# Reading a nanobody interface with 5-formyltetrahydrofolate cyclo-ligase

A methionine in a surface loop was the landmark of this site on 5-formyltetrahydrofolate cyclo-ligase from Exiguobacterium. Side chains from all three complementarity-determining regions (CDRs) of the starting binder, a 125-residue nanobody, gathered around it.

Target sequence: MLDKQTLRHAVHEQIRLLENRAVADAAIIHTVAALPEWRDAESVALTLSFGLEVDTRPLIHLAWQAGKTVLVPKVTKAGLTFHPLKSFDDVEPGVMGILEPTTPRVDASVDLCVVPGRVFDRCGYRIGWGGGYYDRFLTTYPGRTLSIAYDVQVLPEIPIESHDIPVELIVTERELIRCMQSSS

Starting nanobody: DVQLVESGGGLVQPGGSLRLSCAASGFTSDFLVDGWFRQAPGKEREFIGAINTRTGSTYYADSEQGRFTISRDNSKNTLYLQMNSLRPEDTAVYYCAKLYGLYPGIPNPDDYDYWGQGTLVTVSS

The predicted pose of the binder on its target:
């Protein structure tokens, strides 16, 4: 089993070598938009993608067009808070230049959380941007979870820690994976 | 190929100063965060601080008391750590690291993508 750093590097290089990423992004977005979990959600939490990530901006636009509330996360001392994104003018650079929402936090429920990650397994576990914030948030989160990723980001095995919380769904350009963890 | 190489470590007396360097090559511009960490013998890797490579904005661990300053020379693609008023408890291997993008995992070493090999700093008389 390779360590997390080695897996991130290997996967990053595979994404750089992908041909037709725009076609893959479109296929991912199309599959997500057809999901009952997406259609039924009145509120969705999404990040603003960058670099070699699957582009989230078309999904944000689709959410707005469907009348959904789009929420973006902000890291605080107490964990993740969620803030309405009504346009891309609702963010500004914060600590270290990290784009942060300028809108007030809301305590409204998040129906569907699109959880970021760098590397995934087929059981819904993730390596990547966490700092533990999503794993802690997911411990008490009652809504649905989804990750979007390129197929090359999904591996047979990844190192897993005891407090990691898997996502329920992974959508790639090649398949929908229902990770069958739990649904209370 | 990407590479991070630390230098500038060595033996220094208590109360002294030392400047560490980290030369980076092969990274794309979307590696926006450079971090400094240290690891004392028998301890976990400890976050010192980070800098945004595009804006120069810095963030330091709450435990830092103003003795350390992070800076960067973009023309040389080199990260610096200026350490002043050194104490024996600062003895550690010092690492630079790069984080892809700008995500809130900055203090967490598990989220950094690339690491240098480290440079040893020994503070003793």
């Amino acid at each position: 089993m390779l360590d997390k750093q080695t897996l991130r590097h290997a996967v990053h290089e595979q994404i750089r070598l992908l041909e037709n990423r725009a076609v893959a992004d479109a296929a991912i977005i199309h599959t997500v938009a057809a999901l009952p979990e997406w259609r039924d959600a009145e509120s969705v939490a999404l990040t603003l993608s960058f670099g070699l990530e699957v582009d989230t901006r078309p999904l944000i636009h689709l959410a707005w067009q469907a009348g959904k509330t789009v929420l973006v996360p902000k890291v605080t001392k107490a964990g993740l808070t969620f803030h309405p994104l009504k346009s891309f003018d609702d963010v500004e650079p914060g600590v270290m230049g990290i784009l942060e929402p300028t809108t007030p936090r809301v305590d409204a429920s998040v129906d569907l959380c699109v959880v970021p990650g760098r590397v995934f397994d087929r059981c819904g576990y993730r390596i990547g941007w966490g700092g533990g914030y999503y794993d802690r948030f997911l411990t008490t989160y009652p809504g649905r979870t989804l990750s979007i990723a390129y197929d090359v980001q999904v591996l047979p095995e990844i190192p897993i820690e005891s407090h990691d919380i898997p996502v329920e769904l992974i959508v790639t350009e090649r398949e929908l994976i229902r990770c069958m963890q739990s649904s209370s | 190929d990407v590479q991070l190489v630390e230098s500038g470590g060595g033996l220094v007396q208590p109360g002294g100063s030392l400047r560490l360097s980290c030369a980076a090559s092969g990274f794309t511009s979307d590696f926006l965060v450079d971090g400094w960490f240290r690891q004392a013998p028998g301890k976990e890797r400890e976050f010192i601080g980070a800098i945004n490579t595009r804006t120069g904005s810095t963030y330091y661990a709450d435990s830092e008391q103003g003795r350390f300053t992070i800076s960067r020379d973009n023309s040389k693609n080199t990260l610096y750590l200026q350490m002043n008023s050194l104490r024996p408890e600062d003895t550690a291997v010092y690492y630079c690291a790069k984080l892809y993008g700008l995500y809130p995992g900055i203090p967490n070493p598990d989220d950094y993508d690339y690491w240098g090999q480290g440079t040893l700093v020994t503070v003793s008389s």

That methionine was target M96. Numbering runs sequentially along each chain and follows no antibody scheme. The structures and binding effects described here, however plausible, were computed and not measured. In each round, a variant was compared with its parent, the best design so far, called the reference.

## Round 1: I106→F

Binder I106, in CDR3, rested against target M96. If I had to sum up the prediction for I106→F in a word, it would be better, and by a wide margin.

The phenylalanine reached target V95 and I98 as well as M96, while binder L102 gained contact with M96 and binder P104 with I98. The broad ring probably covered this hydrophobic patch more fully than isoleucine could. The variant became the reference.

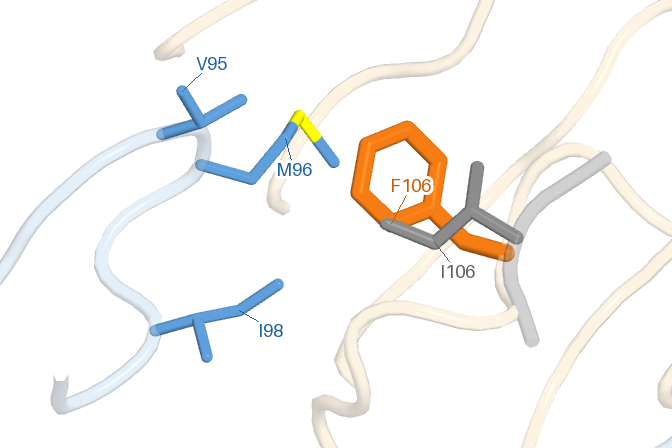
I106→F beside target V95, M96 and I98, with the old side chain in gray, the new one in orange and target residues in blue. The close-ups each come from a single predicted structure, whose polar contacts are dashed; only those that persist from model to model count as bonds in the text.

## Round 2: Y103→N/F106→N/D113→Y

In CDR3, Y103 hydrogen-bonded to target E53 and leaned on W129, F106 covered the hydrophobic patch, and D113 formed salt bridges with target R8 and R118. For this variant, predicted binding was far worse, and the reference stood.

The nanobody could not be placed reliably, so there were no new contacts to interpret. Losing aromatic packing and a charge pairing together was a plausible cause, but no single mutation could be blamed.

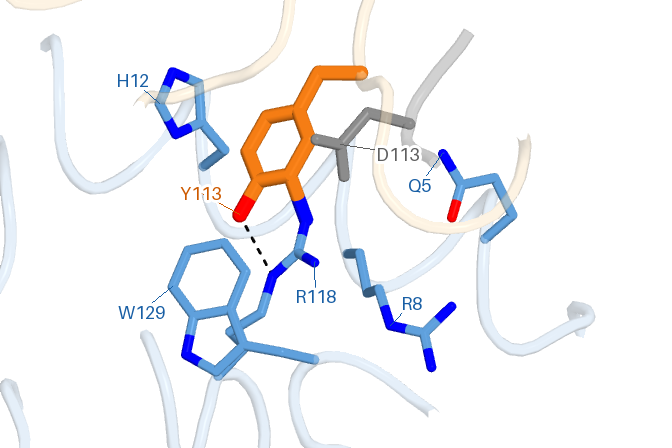
D113→Y with target Q5, R8, H12, R118 and W129.

## Round 3: Y103→G

This mutation removed the binder side chain that met target E53 and W129. Y103→G was expected to leave binding about as it was, and it was not retained.

Glycine only grazed target I98, and binder L32 and P104 lost their respective contacts with target F50 and I98. The tyrosine apparently contributed less than its contacts suggested, perhaps because an exposed hydrogen bond merely replaces one with water.

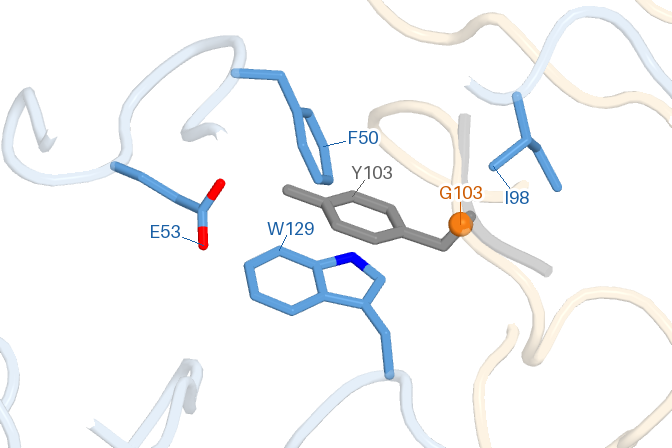
Y103→G with target F50, E53, I98 and W129.

## Round 4: L102→S

Binder L102, in CDR3, lay along target M96, G97 and I98. Engineered into the reference, L102→S greatly loosened modelled binding and was discarded.

Serine made only glancing contact with target F50 and I98. Some packing appeared elsewhere, but a small polar side chain probably left too much of this nonpolar surface uncovered.

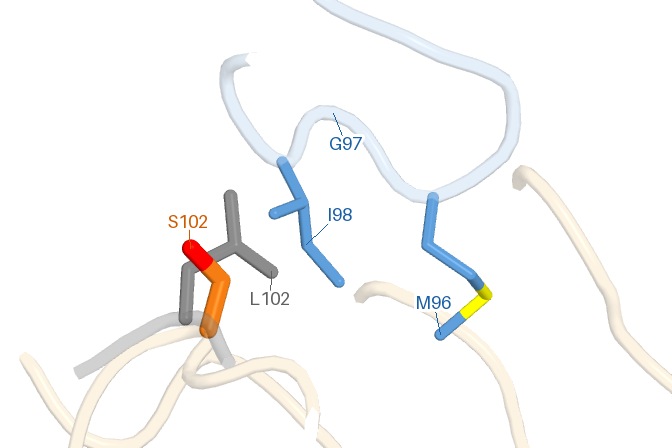
L102→S with target M96, G97 and I98.

## Round 5: T58→W/Y100→S/D111→F

T58, in CDR2, scarcely reached target M96. In CDR3, Y100 packed against target H12 and L52 and hydrogen-bonded to the L52 backbone, while D111 bonded to the backbone of target G130. Applied to this binder, the combination was predicted to be highly detrimental, so it was dropped.

Tryptophan remained peripheral, serine hydrogen-bonded to target R118, and phenylalanine spread over target W129, G130, G131 and Y133. Binder D110 and D113 both lost their bonds to target R8. That loss, or the missing Y100 ring, may have outweighed the added packing.

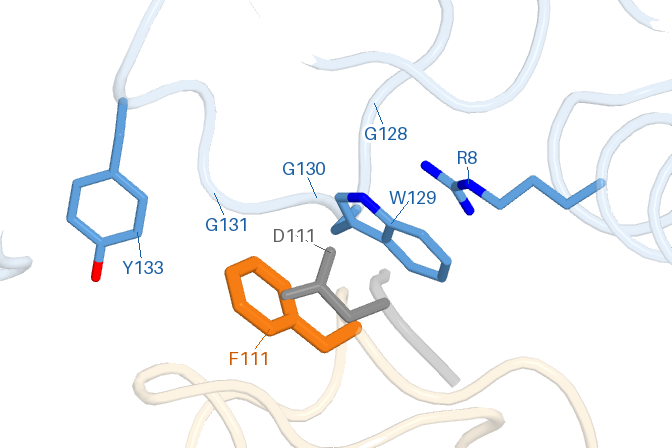
D111→F with target R8, G128, W129, G130, G131 and Y133.

## Round 6: F106→M

Binder F106 spanned target V95, M96 and I98. In a word, the prediction for F106→M was worse, and markedly so. Phenylalanine stayed.

Methionine touched only target M96, as the original isoleucine had. Hydrophobicity alone seemed insufficient here, and the width and rigidity of a ring probably mattered.

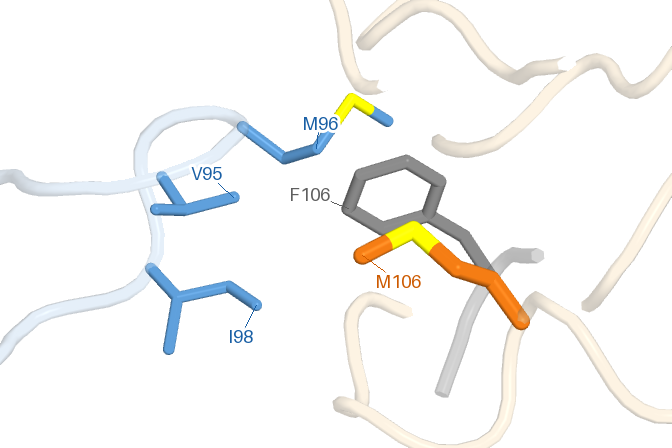
F106→M with target V95, M96 and I98.

## Round 7: Y114→R

Y114, at the end of CDR3, sat against H9 on a target helix. For the Y114→R variant, the interface was predicted to bind better, making it the new reference.

Arginine kept the H9 contact, and the differences appeared elsewhere. In CDR1, F27 met target R16 and D30 hydrogen-bonded to target H12, while binder Y100 left target L52 and binder L32 left target F50. The gain may have come from a closer seating against the helix.

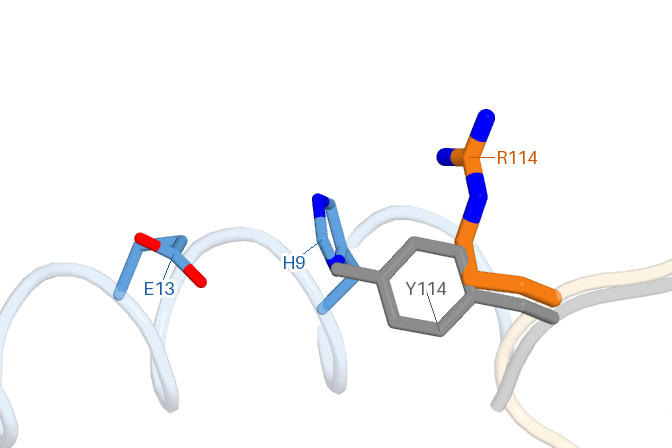
Y114→R with target H9 and E13.

## Round 8: L99→Q/L102→V/D111→E

Within CDR3, L99 had no lasting target contact, L102 touched target M96 and I98, and D111 rested on target G130. Together, the mutations were expected to leave binding essentially unchanged, and none was carried forward.

Glutamine likewise found no steady partner. Valine held target I98 but not M96, and glutamate hydrogen-bonded to the backbone of target G130 and G131. A smaller branched side chain seemed tolerable at position 102, although the glutamate could have masked a cost.

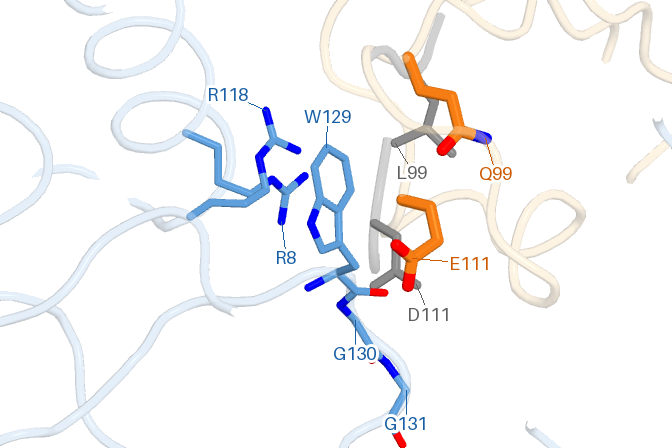
D111→E and L99→Q with target R8, R118, W129, G130 and G131.

## Round 9: D30→S/Y100→V/P104→R

Binder D30 hydrogen-bonded to target H12 and paired with R16. Binder Y100 now bonded to target H9 and E13 and packed against H9, H12 and W129, while P104, also in CDR3, touched target V75 and I98. Built into the reference, these mutations sharply weakened predicted binding and were set aside.

Serine kept the H12 bond without the salt bridge, valine reached only H12, and arginine retained only I98. Each position gave something up, so any of them could have contributed.

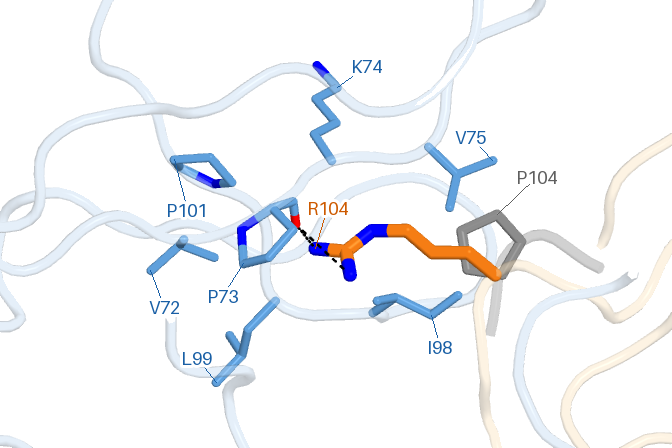
P104→R with nearby target residues, including K74, V75 and I98.

## Round 10: L102→W

Binder L102 nestled against target M96 and I98. Applied alone, L102→W was predicted to be very harmful to binding, and leucine remained.

Tryptophan contacted target F50 and I98 but not M96, and binder Y103 lost a hydrogen bond to the backbone of target W129. Read alongside serine and valine, this suggested a space suited to a nonpolar side chain of moderate size.

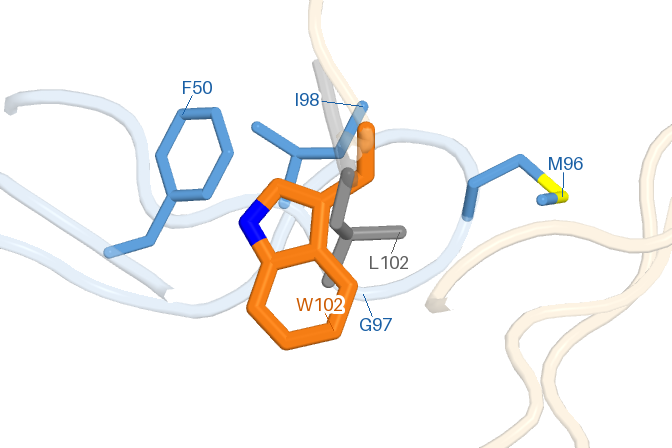
L102→W with target F50, M96, G97 and I98.

## Round 11: L102→M/D111→L/D113→E

Binder L102 met target M96 and I98, binder D111 touched target G130, and binder D113 bridged target R8 and R118. Summed up briefly, the computed outcome was far worse, and the reference was unchanged.

Methionine preserved the contacts at position 102, leucine packed against target W129 and G130, and glutamate paired only with R118. Binder Y100 lost its packing on W129, and binder Y103 its bond to that residue's backbone. Disturbance around W129 was a possible cause, but the mutations could not be separated.

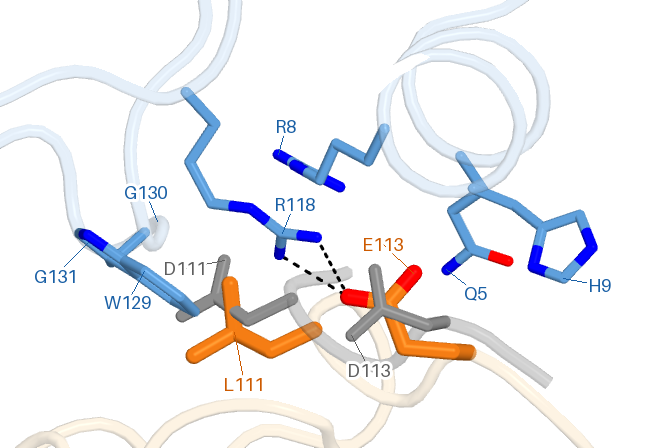
D111→L and D113→E with target Q5, R8, H9, R118, W129, G130 and G131.

## Round 12: F106→I

Binder F106, still covering target V95, M96 and I98, was returned to isoleucine. For the F106→I variant, modelled binding was much poorer, so the ring was kept.

Isoleucine made no persistent contact with the target. This mirrored round 1 and suggested that the ring remained important with binder R114 in place.

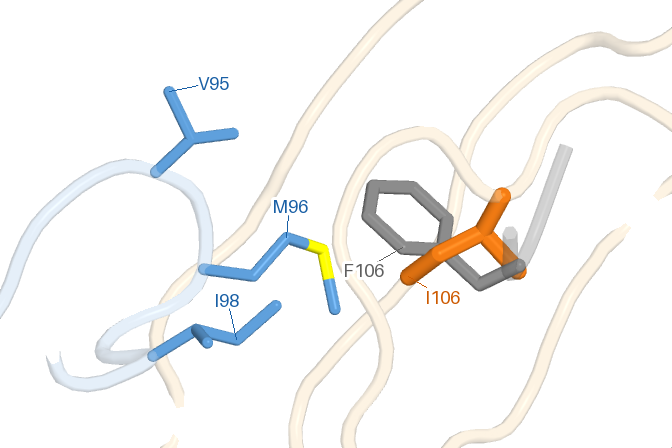
F106→I with target V95, M96 and I98.

## Round 13: N52→Y/T58→I/Y103→L

In CDR2, N52 hydrogen-bonded to the backbone of target M96, a residue that T58 just brushed. Binder Y103 packed against target F50 and W129 and bonded to the W129 backbone. The combination was expected to weaken binding severely and was not adopted.

No dependable arrangement of the complex emerged. Because Y103 had seemed dispensable earlier and T58 was peripheral, a bulky tyrosine in place of N52 was a reasonable suspect, though it was never tested alone.

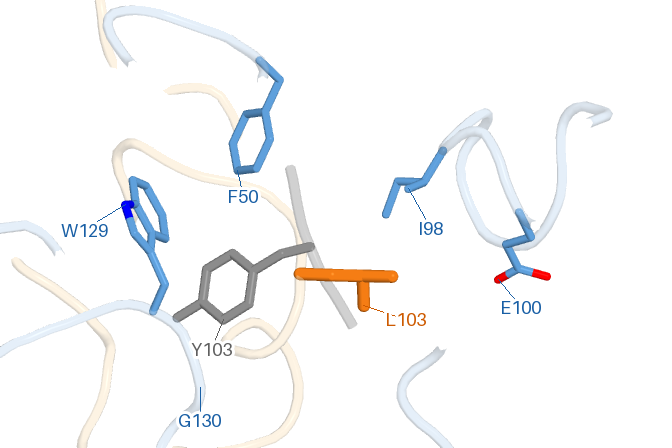
Y103→L with target F50, I98, E100, W129 and G130.

## Round 14: D113→Y

Binder D113 offered its negative charge to target R8 and R118. Introduced into the reference by itself, D113→Y greatly loosened predicted binding and was rejected.

Tyrosine packed against target H9 and hydrogen-bonded to it, but the salt bridges were gone. A neutral ring apparently could not replace a carboxylate beside these arginines.

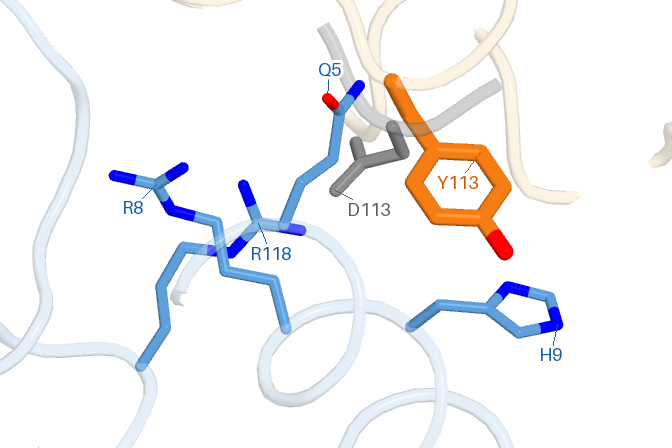
D113→Y with target Q5, R8, H9 and R118.

## Round 15: L99→S/Y103→G/D111→Y

In CDR3, L99 lacked a steady partner, Y103 engaged target F50 and W129, and D111 lay against target G130. Applied to this binder, the set was predicted to be beneficial, and it became the reference.

The new tyrosine packed against target W129, serine lightly touched the same residue, and glycine skimmed target I98. Binder P104 lost its I98 contact. Y111 may have taken over the aromatic packing that Y103 had supplied, but no mutation could be credited alone. Phenylalanine at 111 had also reached W129, within a combination that fared badly.

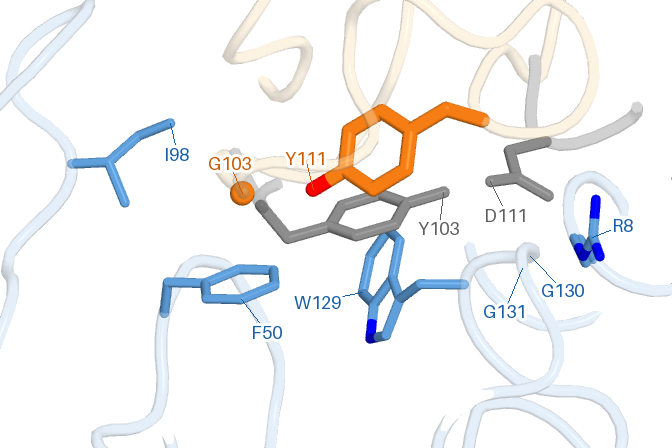
D111→Y and Y103→G with target R8, F50, I98, W129, G130 and G131.

## Round 16: A50→E

Binder A50, in CDR2, placed its methyl group against target M96. My one-word summary of the prediction for A50→E would be worse, by a large margin. Alanine stayed.

Glutamate still touched M96, but binder S57 and Y59 no longer did, and binder Y100 came off target W129. A longer, charged side chain probably disrupted the snug enclosure around the methionine, and new contacts elsewhere did not compensate.

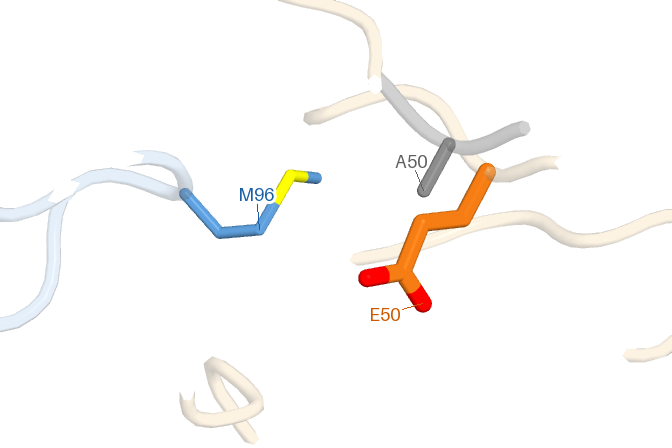
A50→E with target M96.

## Round 17: D113→E

In the current reference, binder D113 formed a salt bridge with target R118 alone. For the D113→E variant, predicted binding was about the same, and aspartate was retained.

Glutamate paired with both target R8 and R118 and packed against R8 and H9. Those additions brought no clear advantage, suggesting that charge mattered more here than reach.

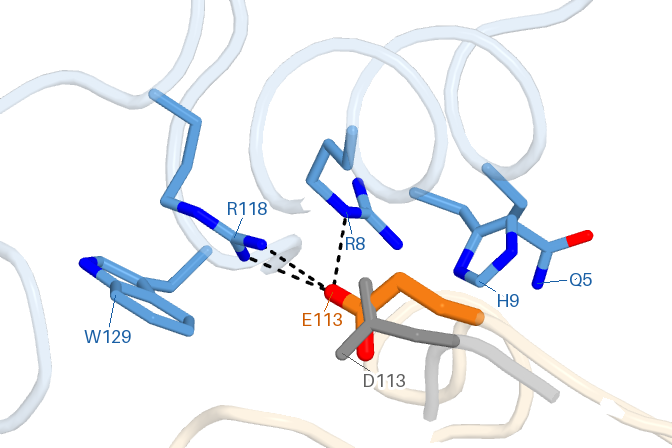
D113→E with target Q5, R8, H9, R118 and W129.

## What this target wants from a binder

The best design overall came from round 15. It carried L99→S/Y103→G/I106→F/D111→Y/Y114→R and was predicted to bind far better than the start, with a confidently modelled interface.

Final nanobody: DVQLVESGGGLVQPGGSLRLSCAASGFTSDFLVDGWFRQAPGKEREFIGAINTRTGSTYYADSEQGRFTISRDNSKNTLYLQMNSLRPEDTAVYYCAKSYGLGPGFPNPDYYDRWGQGTLVTVSS

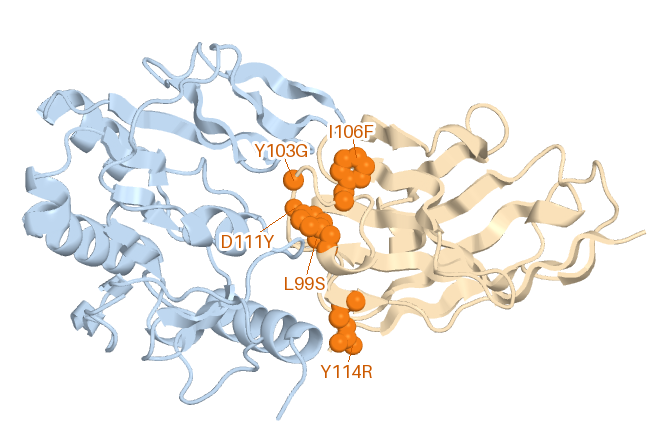
The whole final complex, with the target in pale blue, the binder in pale orange and side chains that differ from the start as orange spheres.

The predictions favored close nonpolar coverage of target V95, M96 and I98. On the binder, that meant phenylalanine at 106, a medium-sized aliphatic residue such as leucine at 102, and a small residue at 50. Binder V33, S57 and Y59 completed the enclosure of M96, and N52 bonded to its backbone, though none of these was tested individually.

Elsewhere, they favored an acidic residue at binder 113, facing target R118 and R8, and arginine over tyrosine at binder 114. Binder D30 and Y100 engaged the target helix bearing H9, H12 and R16, although the evidence for keeping them came only from combined mutations. Near target W129, tyrosine at binder 111 did well alongside serine at 99 and glycine at 103.

The changes to avoid, according to these predictions, were replacing the ring at 106, putting a small polar or very bulky residue at 102, introducing a long acidic side chain at 50, and exchanging the charge at 113 for a neutral ring.